Shaping an antibody Fv to a helix-and-loop face of a YozE family protein

The target is a YozE family protein from Paenibacillus, and the sequence below may be one domain of it. The binder is an antibody Fv, a heavy and a light variable domain. Structures and outcomes alike were computed from modelled interfaces; none was measured by experiment. Residues are numbered sequentially along each chain, not by an antibody scheme.

Target sequence: MNRYSRSLVVDGVEIPWTFKIWLSNFKKAELPIGSLAVDILRDKNFPDNDSFNEIFEYLQSQTNDPDILETFKLVWNFYQAST

Starting design, heavy chain then light chain: VH: EVQLVESGGGLVQPGGSLRLSCAASGFTLGDAYMDWVRQAPGKGLEWVADVYINTDETIYNQRFKGRFTLSVDRSKNTLYLQMNSLRAEDTAVYYCARARFITKSFDYWGQGTLVTVSS VL: DIQMTQSPSSLSASVGDRVTITCKASQDIKKFLAWYQQKPGKAPKLLIYSATNLETGVPSRFSGSGSGTDFTLTISSLQPEDFATYYCQQTYTTPRTFGQGTKVEIK

The predicted pose of the binder on its target:
Amino acid sequence: MNRYSRSLVVDGVEIPWTFKIWLSNFKKAELPIGSLAVDILRDKNFPDNDSFNEIFEYLQSQTNDPDILETFKLVWNFYQAST
Amino acid sequence: EVQLVESGGGLVQPGGSLRLSCAASGFTLGDAYMDWVRQAPGKGLEWVADVYINTDETIYNQRFKGRFTLSVDRSKNTLYLQMNSLRAEDTAVYYCARARFITKSFDYWGQGTLVTVSS
Amino acid sequence: DIQMTQSPSSLSASVGDRVTITCKASQDIKKFLAWYQQKPGKAPKLLIYSATNLETGVPSRFSGSGSGTDFTLTISSLQPEDFATYYCQQTYTTPRTFGQGTKVEIK
Repeated sequence: MNRYSRSLVVDGVEIPWTFKIWLSNFKKAELPIGSLAVDILRDKNFPDNDSFNEIFEYLQSQTNDPDILETFKLVWNFYQAST
Repeated sequence: EVQLVESGGGLVQPGGSLRLSCAASGFTLGDAYMDWVRQAPGKGLEWVADVYINTDETIYNQRFKGRFTLSVDRSKNTLYLQMNSLRAEDTAVYYCARARFITKSFDYWGQGTLVTVSS
Repeated sequence: DIQMTQSPSSLSASVGDRVTITCKASQDIKKFLAWYQQKPGKAPKLLIYSATNLETGVPSRFSGSGSGTDFTLTISSLQPEDFATYYCQQTYTTPRTFGQGTKVEIK
């Protein structure tokens, strides 16, 4: 079962392109996006797929901070728009 | 490598003041919440305060509000705890800790610095 | 404030034993709980975050369970390096509060 809904073609090779892979480009972004990215990428239990529902349910199990949850939604919207 | 190094502990008389430092290396303070946690000899852990470095927004355990002040010097990548009106019960090892942005759990701790408040 | 109550306050066990430590919150904290290990003279070390998630580099004999108000840390087969004091901590709200600790000693 292909758990990736997106890919990037580099030199004729199809490479999976998921939220976590895309997010790795923002580790140095301004706060809070940079901090969110660092934590997500550091967490080996964080889902490595492209399912908003699976990822958001996981995030809700990690925090009840509405600012973090809203930041994630904004970052997800950027992700959707950039692909 | 992420490291946190506390300093500034020592012996102080009741009513005195002391400023603790926590020098961070291997990351920039602006990437995290930072906390102070203390432990009296032979006792459990007690949370003192945190700061969200991005905004300098601080939250204190009310037991310490008015006596302890947390501050940050970004240019030195250093967190401070100013402790005033010290009492014997403030005798403890003081740790600084980095909290994960999402979970707020403490994934890195310094070695601690001992504060002894004694006549 | 959310009170965290650990039990037992201390226990003695042999290498190879299954050890269970409990932590009870005074109100529903969902899964926002961490477990720490502290050895004498050392800073605490994060073992478990979000009640059940094993921190990187922590041996798989450690596990966490529970949600709501009742939480458990389990060491499936106690090793000599596991003699320490264990603390739970709620990460649900401020002030952050810890349990009183559970000291695990070798028989």

In the starting model, the antibody sat on a face of the target built from helices and the loops between them. The third heavy-chain loop, CDR-H3, reached furthest in. Heavy F101 packed on target P32, S35, L36 and I68, and heavy I102 on target L36, D39, L59, Q62 and T63. The backbones of both residues hydrogen-bonded to the target, F101 to D39 and I102 to D39 and T63. Charge was mixed around target R42: heavy D107 formed a salt bridge with it, while heavy R98 and R100 brought like charge close. Heavy K104 paired with target D65. At the edge of the heavy chain, the backbone of D31 hydrogen-bonded to target S35, and N54 packed on target L31. The light chain covered the other side, with F32 and Y92 near target N64, Y49 near D43 and N45, S50 bonded to Q62, and N53 bonded to Y58. This was the first reference.

The first design carried three edits: heavy D31→K, heavy R100→D and light N53→S. The affinity of this triple variant, set against the reference, was predicted to come out far behind. The model no longer placed the antibody reliably on the target, so the contacts of all three residues were lost, including the light N53 bond to target Y58. K31 would have brought positive charge towards target K27 and K28, which may have contributed, but the edits were made together and none can be blamed alone. The reference stayed as it was.

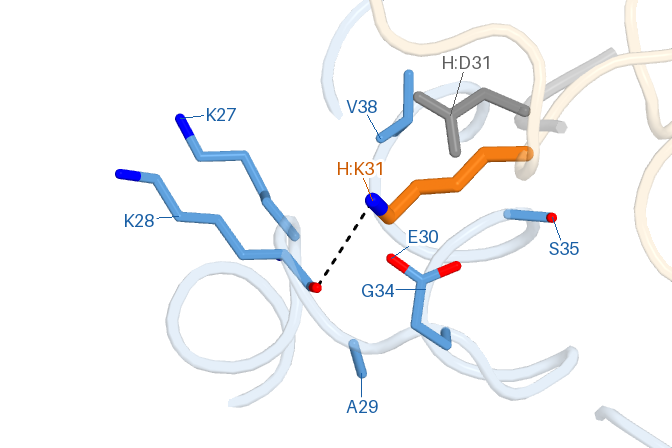
Heavy D31→K near target K27, K28, A29, E30, G34, S35 and V38, with the old side chain in gray, the new one in orange and the target's residues in blue. These views use one predicted model apiece and draw its polar contacts as dashes; the text follows the consensus of the predictions, so the two can differ.

The next design made one edit in CDR-H3, heavy R100→Y. Put simply, R100→Y was predicted to make this binder stick to the target much more tightly. R100 had held its positive charge close to target R42. Y100 packed on target D39 and R42 instead, and heavy Y52 gained a hydrogen bond to target S35, while F101 lost its packing on P32. The likely reason is that a neutral aromatic ring removed a repulsion and added contact surface. Y100 was carried forward into the reference.

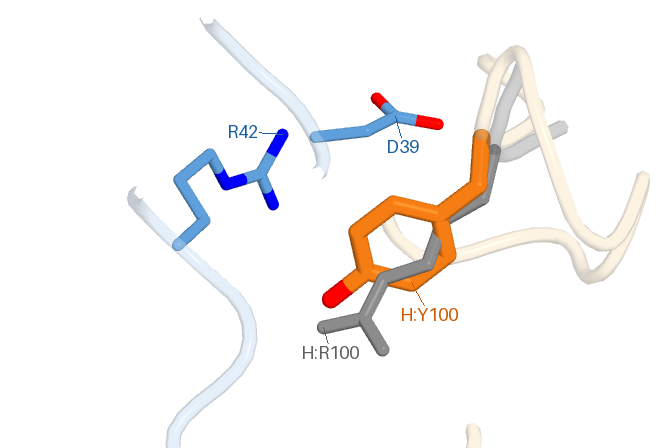
Heavy R100→Y beside target D39 and R42.

Three edits followed together: heavy Y100→F, heavy F101→N and light N53→T. Carrying them, the complex with the target was predicted to be far less stable than the reference. Again the model found no dependable placement. In the reference, Y100 packed on target D39 and R42, F101 packed on S35, L36 and I68, and N53 bonded to Y58. Putting polar N101 where a ring had met L36 and I68 is a plausible cause, but this design could not separate it from the other two edits. The reference was unchanged.

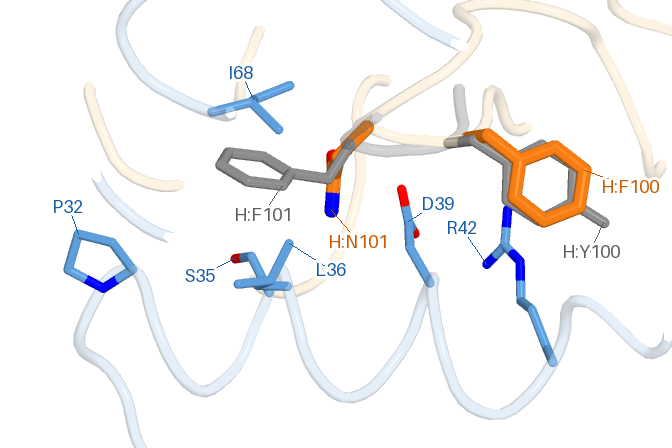
Heavy F101→N and Y100→F near target P32, S35, L36, D39, R42 and I68.

Heavy I102→F was then tried alone. For binding to the target, I102→F was predicted to be very harmful. I102 had packed on target L36, D39, L59, Q62 and T63. F102 kept L36, D39 and L59, gained I40 and I68, and gave up its packing on Q62 and T63; its backbone bonds to D39 and T63 survived. Elsewhere, heavy Y52 lost its bond to S35 and light N53 its bond to Y58. The larger ring probably fitted only at the expense of those neighbors. I102 was retained.

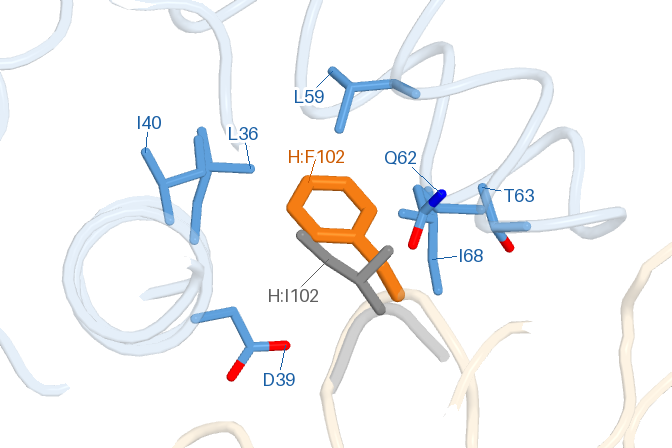
Heavy I102→F near target L36, D39, I40, L59, Q62, T63 and I68.

The next edit was in CDR-H2, heavy Y52→N. The affinity of the Y52→N variant, set against the reference, was predicted to come out behind. Y52 had made a hydrogen bond to target S35, whereas N52 made no lasting contact with the target. Asparagine is also polar but much shorter, so it may simply not have reached. Y52 stayed in the reference.

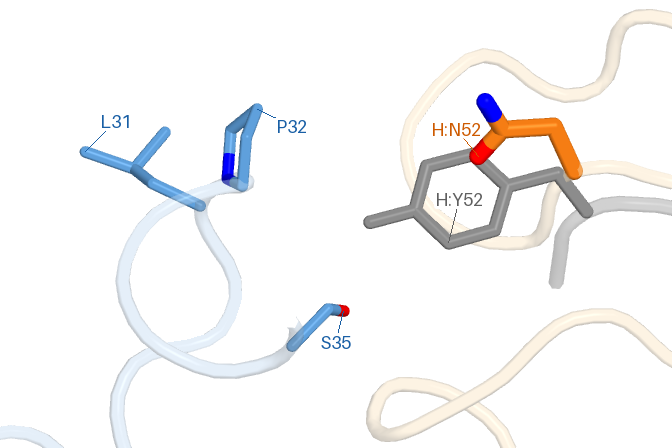
Heavy Y52→N near target L31, P32 and S35.

Heavy Y108→R was a single edit near the end of CDR-H3. Put simply, Y108→R was predicted to make this binder stick to the target less tightly. Y108 had only grazed target R42, and R108 made no settled contact at all. With so little contact to lose, the more likely problem is the extra positive charge brought near R42. The reference kept Y108.

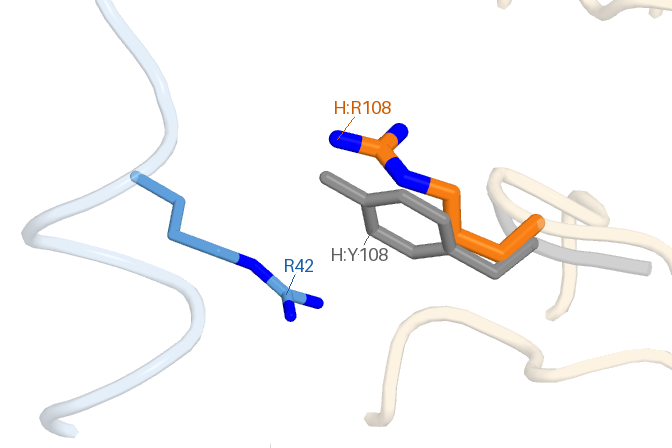
Heavy Y108→R beside target R42.

Another design combined heavy R98→K, heavy T103→S and light S50→K. Carrying these edits, the complex with the target was predicted to be far less stable than the reference. K50 did bond to the backbone of target S61 and Q62 and packed on Q62, where S50 had made one hydrogen bond to Q62. Heavy T28 and D31 also gained packing, on E30 and on L31 and P32. Against this, K98 and S103 held no steady contact, and three hydrogen bonds disappeared: heavy Y52 to S35, light Y49 to D43 and light N53 to Y58. The long K50 may have disturbed the light chain's seat, but the edits cannot be told apart. None was kept.

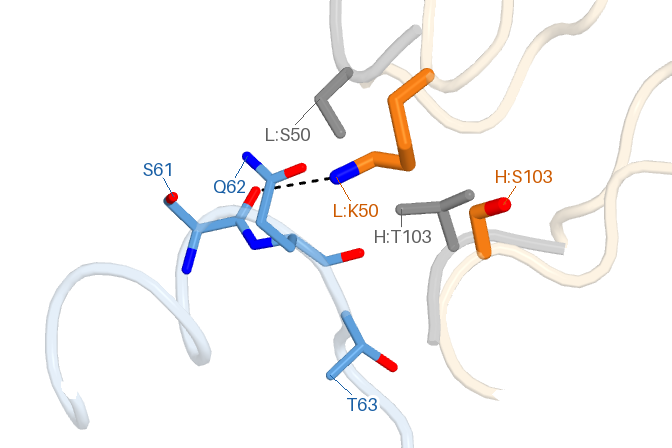
Light S50→K and heavy T103→S near target S61, Q62 and T63.

Heavy D31→N, a single edit in CDR-H1, came next. For binding to the target, D31→N was predicted to be beneficial. D31 had done little more than touch target S35. The side chain of N31 hydrogen-bonded to the backbone of target K27 and A29 and packed on G34 and S35, while its own backbone bonded to S35. The salt bridge between heavy K104 and target D65 was lost. A neutral amide is well suited to bonding with exposed backbone, which probably outweighed that loss. N31 joined the reference.

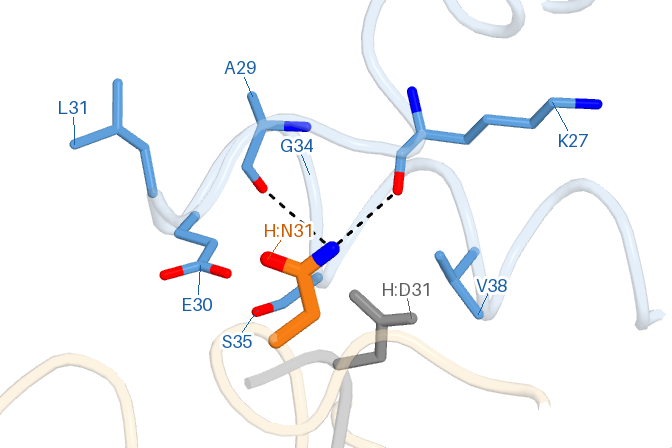
Heavy D31→N near target K27, A29, E30, L31, G34, S35 and V38.

On the light chain, N53→R was tried alone. The affinity of the N53→R variant, set against the reference, was predicted to come out about even. N53 by now packed on target N45; R53 packed on Y58 instead, and light Y49 lost its bond to N45. One contact seems to have been traded for another. The reference still carried N53.

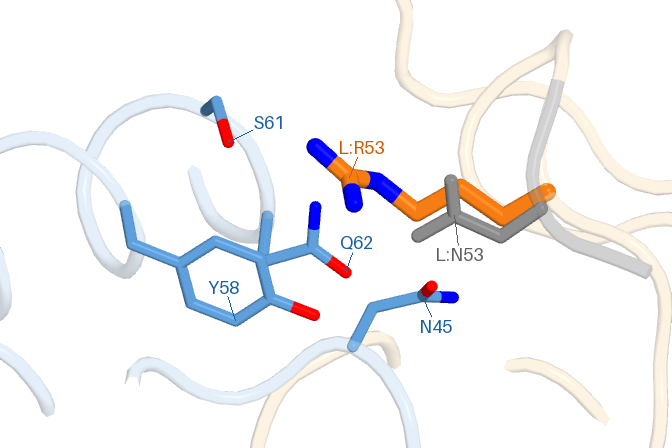
Light N53→R near target N45, Y58, S61 and Q62.

The following design joined heavy N54→P, light N53→R and light Y92→N. Put simply, this set was predicted to make the binder stick to the target more tightly. The contacts do not readily explain why. N54 had packed on target E30 and L31 and hydrogen-bonded to S35 and to the backbone of L31, while P54 kept only the packing on L31. R53 packed on Y58 and Q62, N92 exchanged packing on N64 for a hydrogen bond to it, and heavy T28 gained packing on K28. Because N53→R had come out even alone, the gain probably needed at least one of the other edits, but which one is unknown. All three entered the reference.

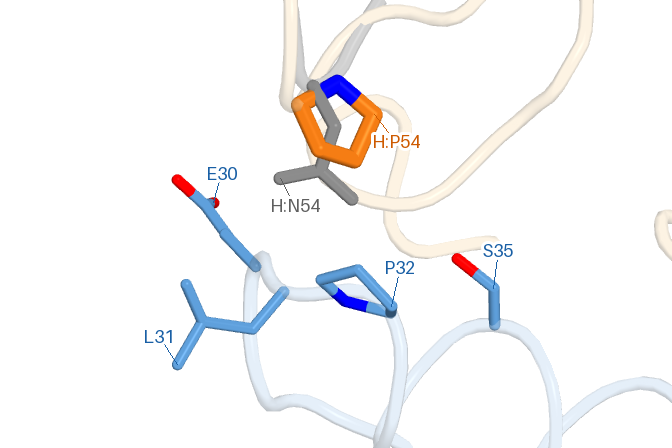
Heavy N54→P near target E30, L31, P32 and S35.

Three conservative edits were then made together: heavy A32→S, heavy D107→E and light T93→S. Carrying them, the complex with the target was predicted to be about as stable as the reference. E107 kept the salt bridge that D107 had formed with target R42, as its matching charge would suggest. Positions 32 and 93 had no steady contact before or after. Heavy R98 lost its packing on R42, with no clear effect on the outcome. The reference was left alone.

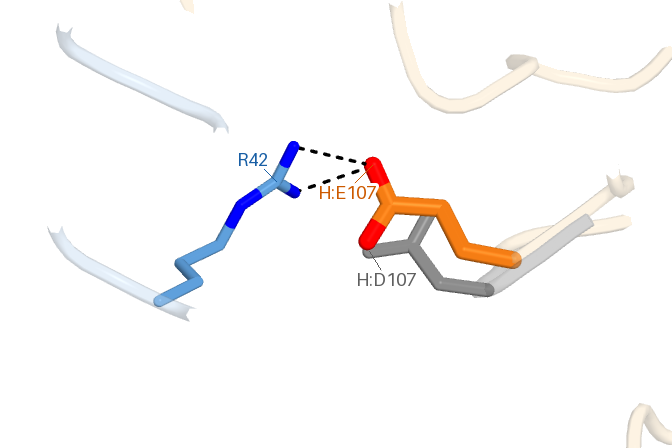
Heavy D107→E beside target R42.

The next set was heavy F101→L, light Y49→D and light L54→V. For binding to the target, the combination was predicted to be harmful. L101 still packed on S35, L36 and I68, added D39, and kept its backbone bond to D39. D49, however, lost the bonds that Y49 had made to target D43 and N45, and V54 lost a slight touch on K44. Light R53 gained a salt bridge with D43 and a bond to Y58, but heavy I102 lost its packing on L36. An acid placed near D43 is a reasonable suspect, though not an isolated one. The reference held.

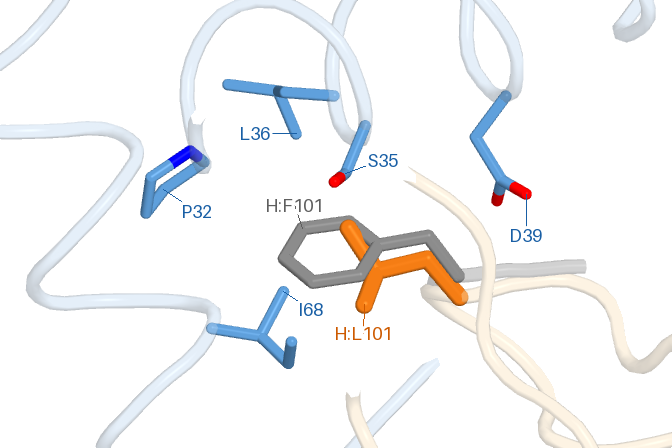
Heavy F101→L near target P32, S35, L36, D39 and I68.

Heavy E57→K was tested by itself in CDR-H2. The affinity of the E57→K variant, set against the reference, was predicted to come out about even. Neither E57 nor K57 touched the target steadily, and the only recorded loss was light R53's packing on Q62. A position this detached would be expected to matter little. E57 remained.

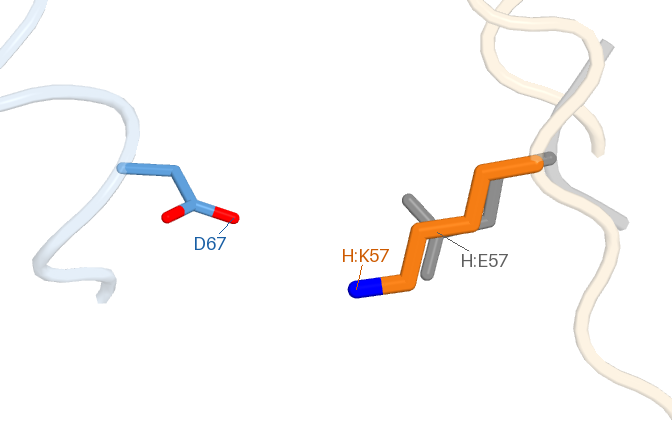
Heavy E57→K near target D67.

Heavy Y52→T returned to a position already seen. Put simply, Y52→T was predicted to make this binder stick to the target much less tightly. Y52 had both hydrogen-bonded to and packed on target S35; T52 made no steady contact. Also lost were heavy T28's packing on K28, heavy R74's salt bridge with E30 and light R53's packing on Q62. As with N52, a small polar side chain probably could not replace the large ring. Y52 was kept.

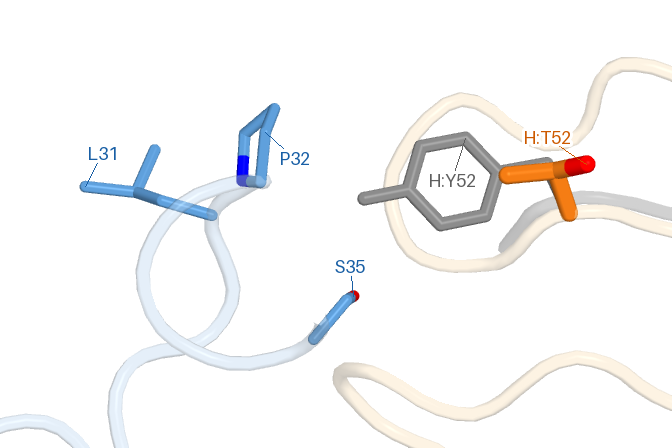
Heavy Y52→T near target L31, P32 and S35.

Finally, heavy F101→N was made alone. Carrying F101→N, the complex with the target was predicted to be far less stable than the reference. F101 had packed on S35, L36 and I68, with its backbone bonded to D39; with N101, the model could not settle on a placement. A polar side chain is a poor substitute for a ring against L36 and I68. This edit was enough by itself to reproduce the collapse seen when it was combined with Y100→F and N53→T, whose own effects remain unknown. F101 stayed.

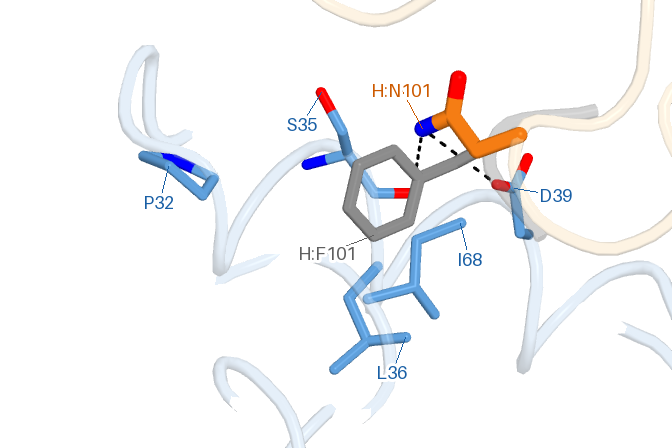
Heavy F101→N near target P32, S35, L36, D39 and I68.

The best design overall was therefore the reference carrying heavy D31→N, N54→P and R100→Y with light N53→R and Y92→N. It was predicted to bind far better than the starting design.

Final design, heavy chain then light chain: VH: EVQLVESGGGLVQPGGSLRLSCAASGFTLGNAYMDWVRQAPGKGLEWVADVYIPTDETIYNQRFKGRFTLSVDRSKNTLYLQMNSLRAEDTAVYYCARAYFITKSFDYWGQGTLVTVSS VL: DIQMTQSPSSLSASVGDRVTITCKASQDIKKFLAWYQQKPGKAPKLLIYSATRLETGVPSRFSGSGSGTDFTLTISSLQPEDFATYYCQQTNTTPRTFGQGTKVEIK

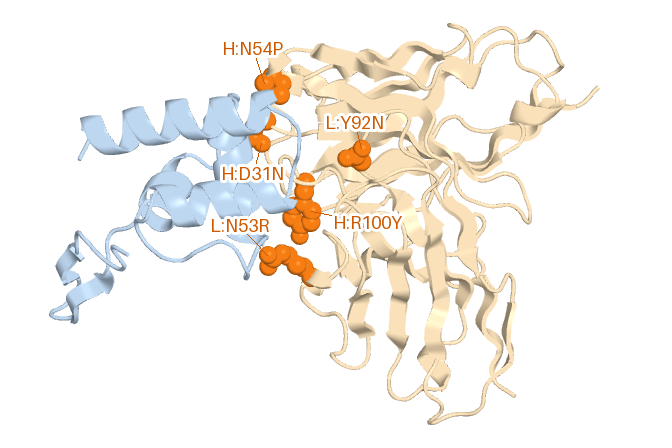
The whole final complex, with the target in pale blue, the binder in pale orange and the side chains that differ from the start as orange spheres.

What this target wants, as far as the predictions show, is a heavy chain that fills the ground around S35, L36, D39 and I68. They favor a large hydrophobic side chain at heavy 101: asparagine failed there alone, while leucine kept the packing but was tried only in company. Heavy 102 favors isoleucine over the bulkier phenylalanine. Heavy 52 favors tyrosine, since both shorter polar replacements lost S35. Heavy 31 favors asparagine, which can bond to the backbone of K27 and A29.

Around target R42, the predictions favor an acid at heavy 107, tyrosine rather than arginine at heavy 100, and no added arginine at heavy 108. Heavy R98 is a reminder that this is no absolute rule, because it remained close to R42 in the best design. On the light chain, Y49 and S50 are best left in place, although their replacements were tested only in groups. Light 53 tolerated arginine, and the merits of heavy P54 and light N92 are unproven individually. Heavy 57 appears free to vary. The changes to avoid are polar residues at heavy 101, short ones at heavy 52, and extra positive charge beside R42.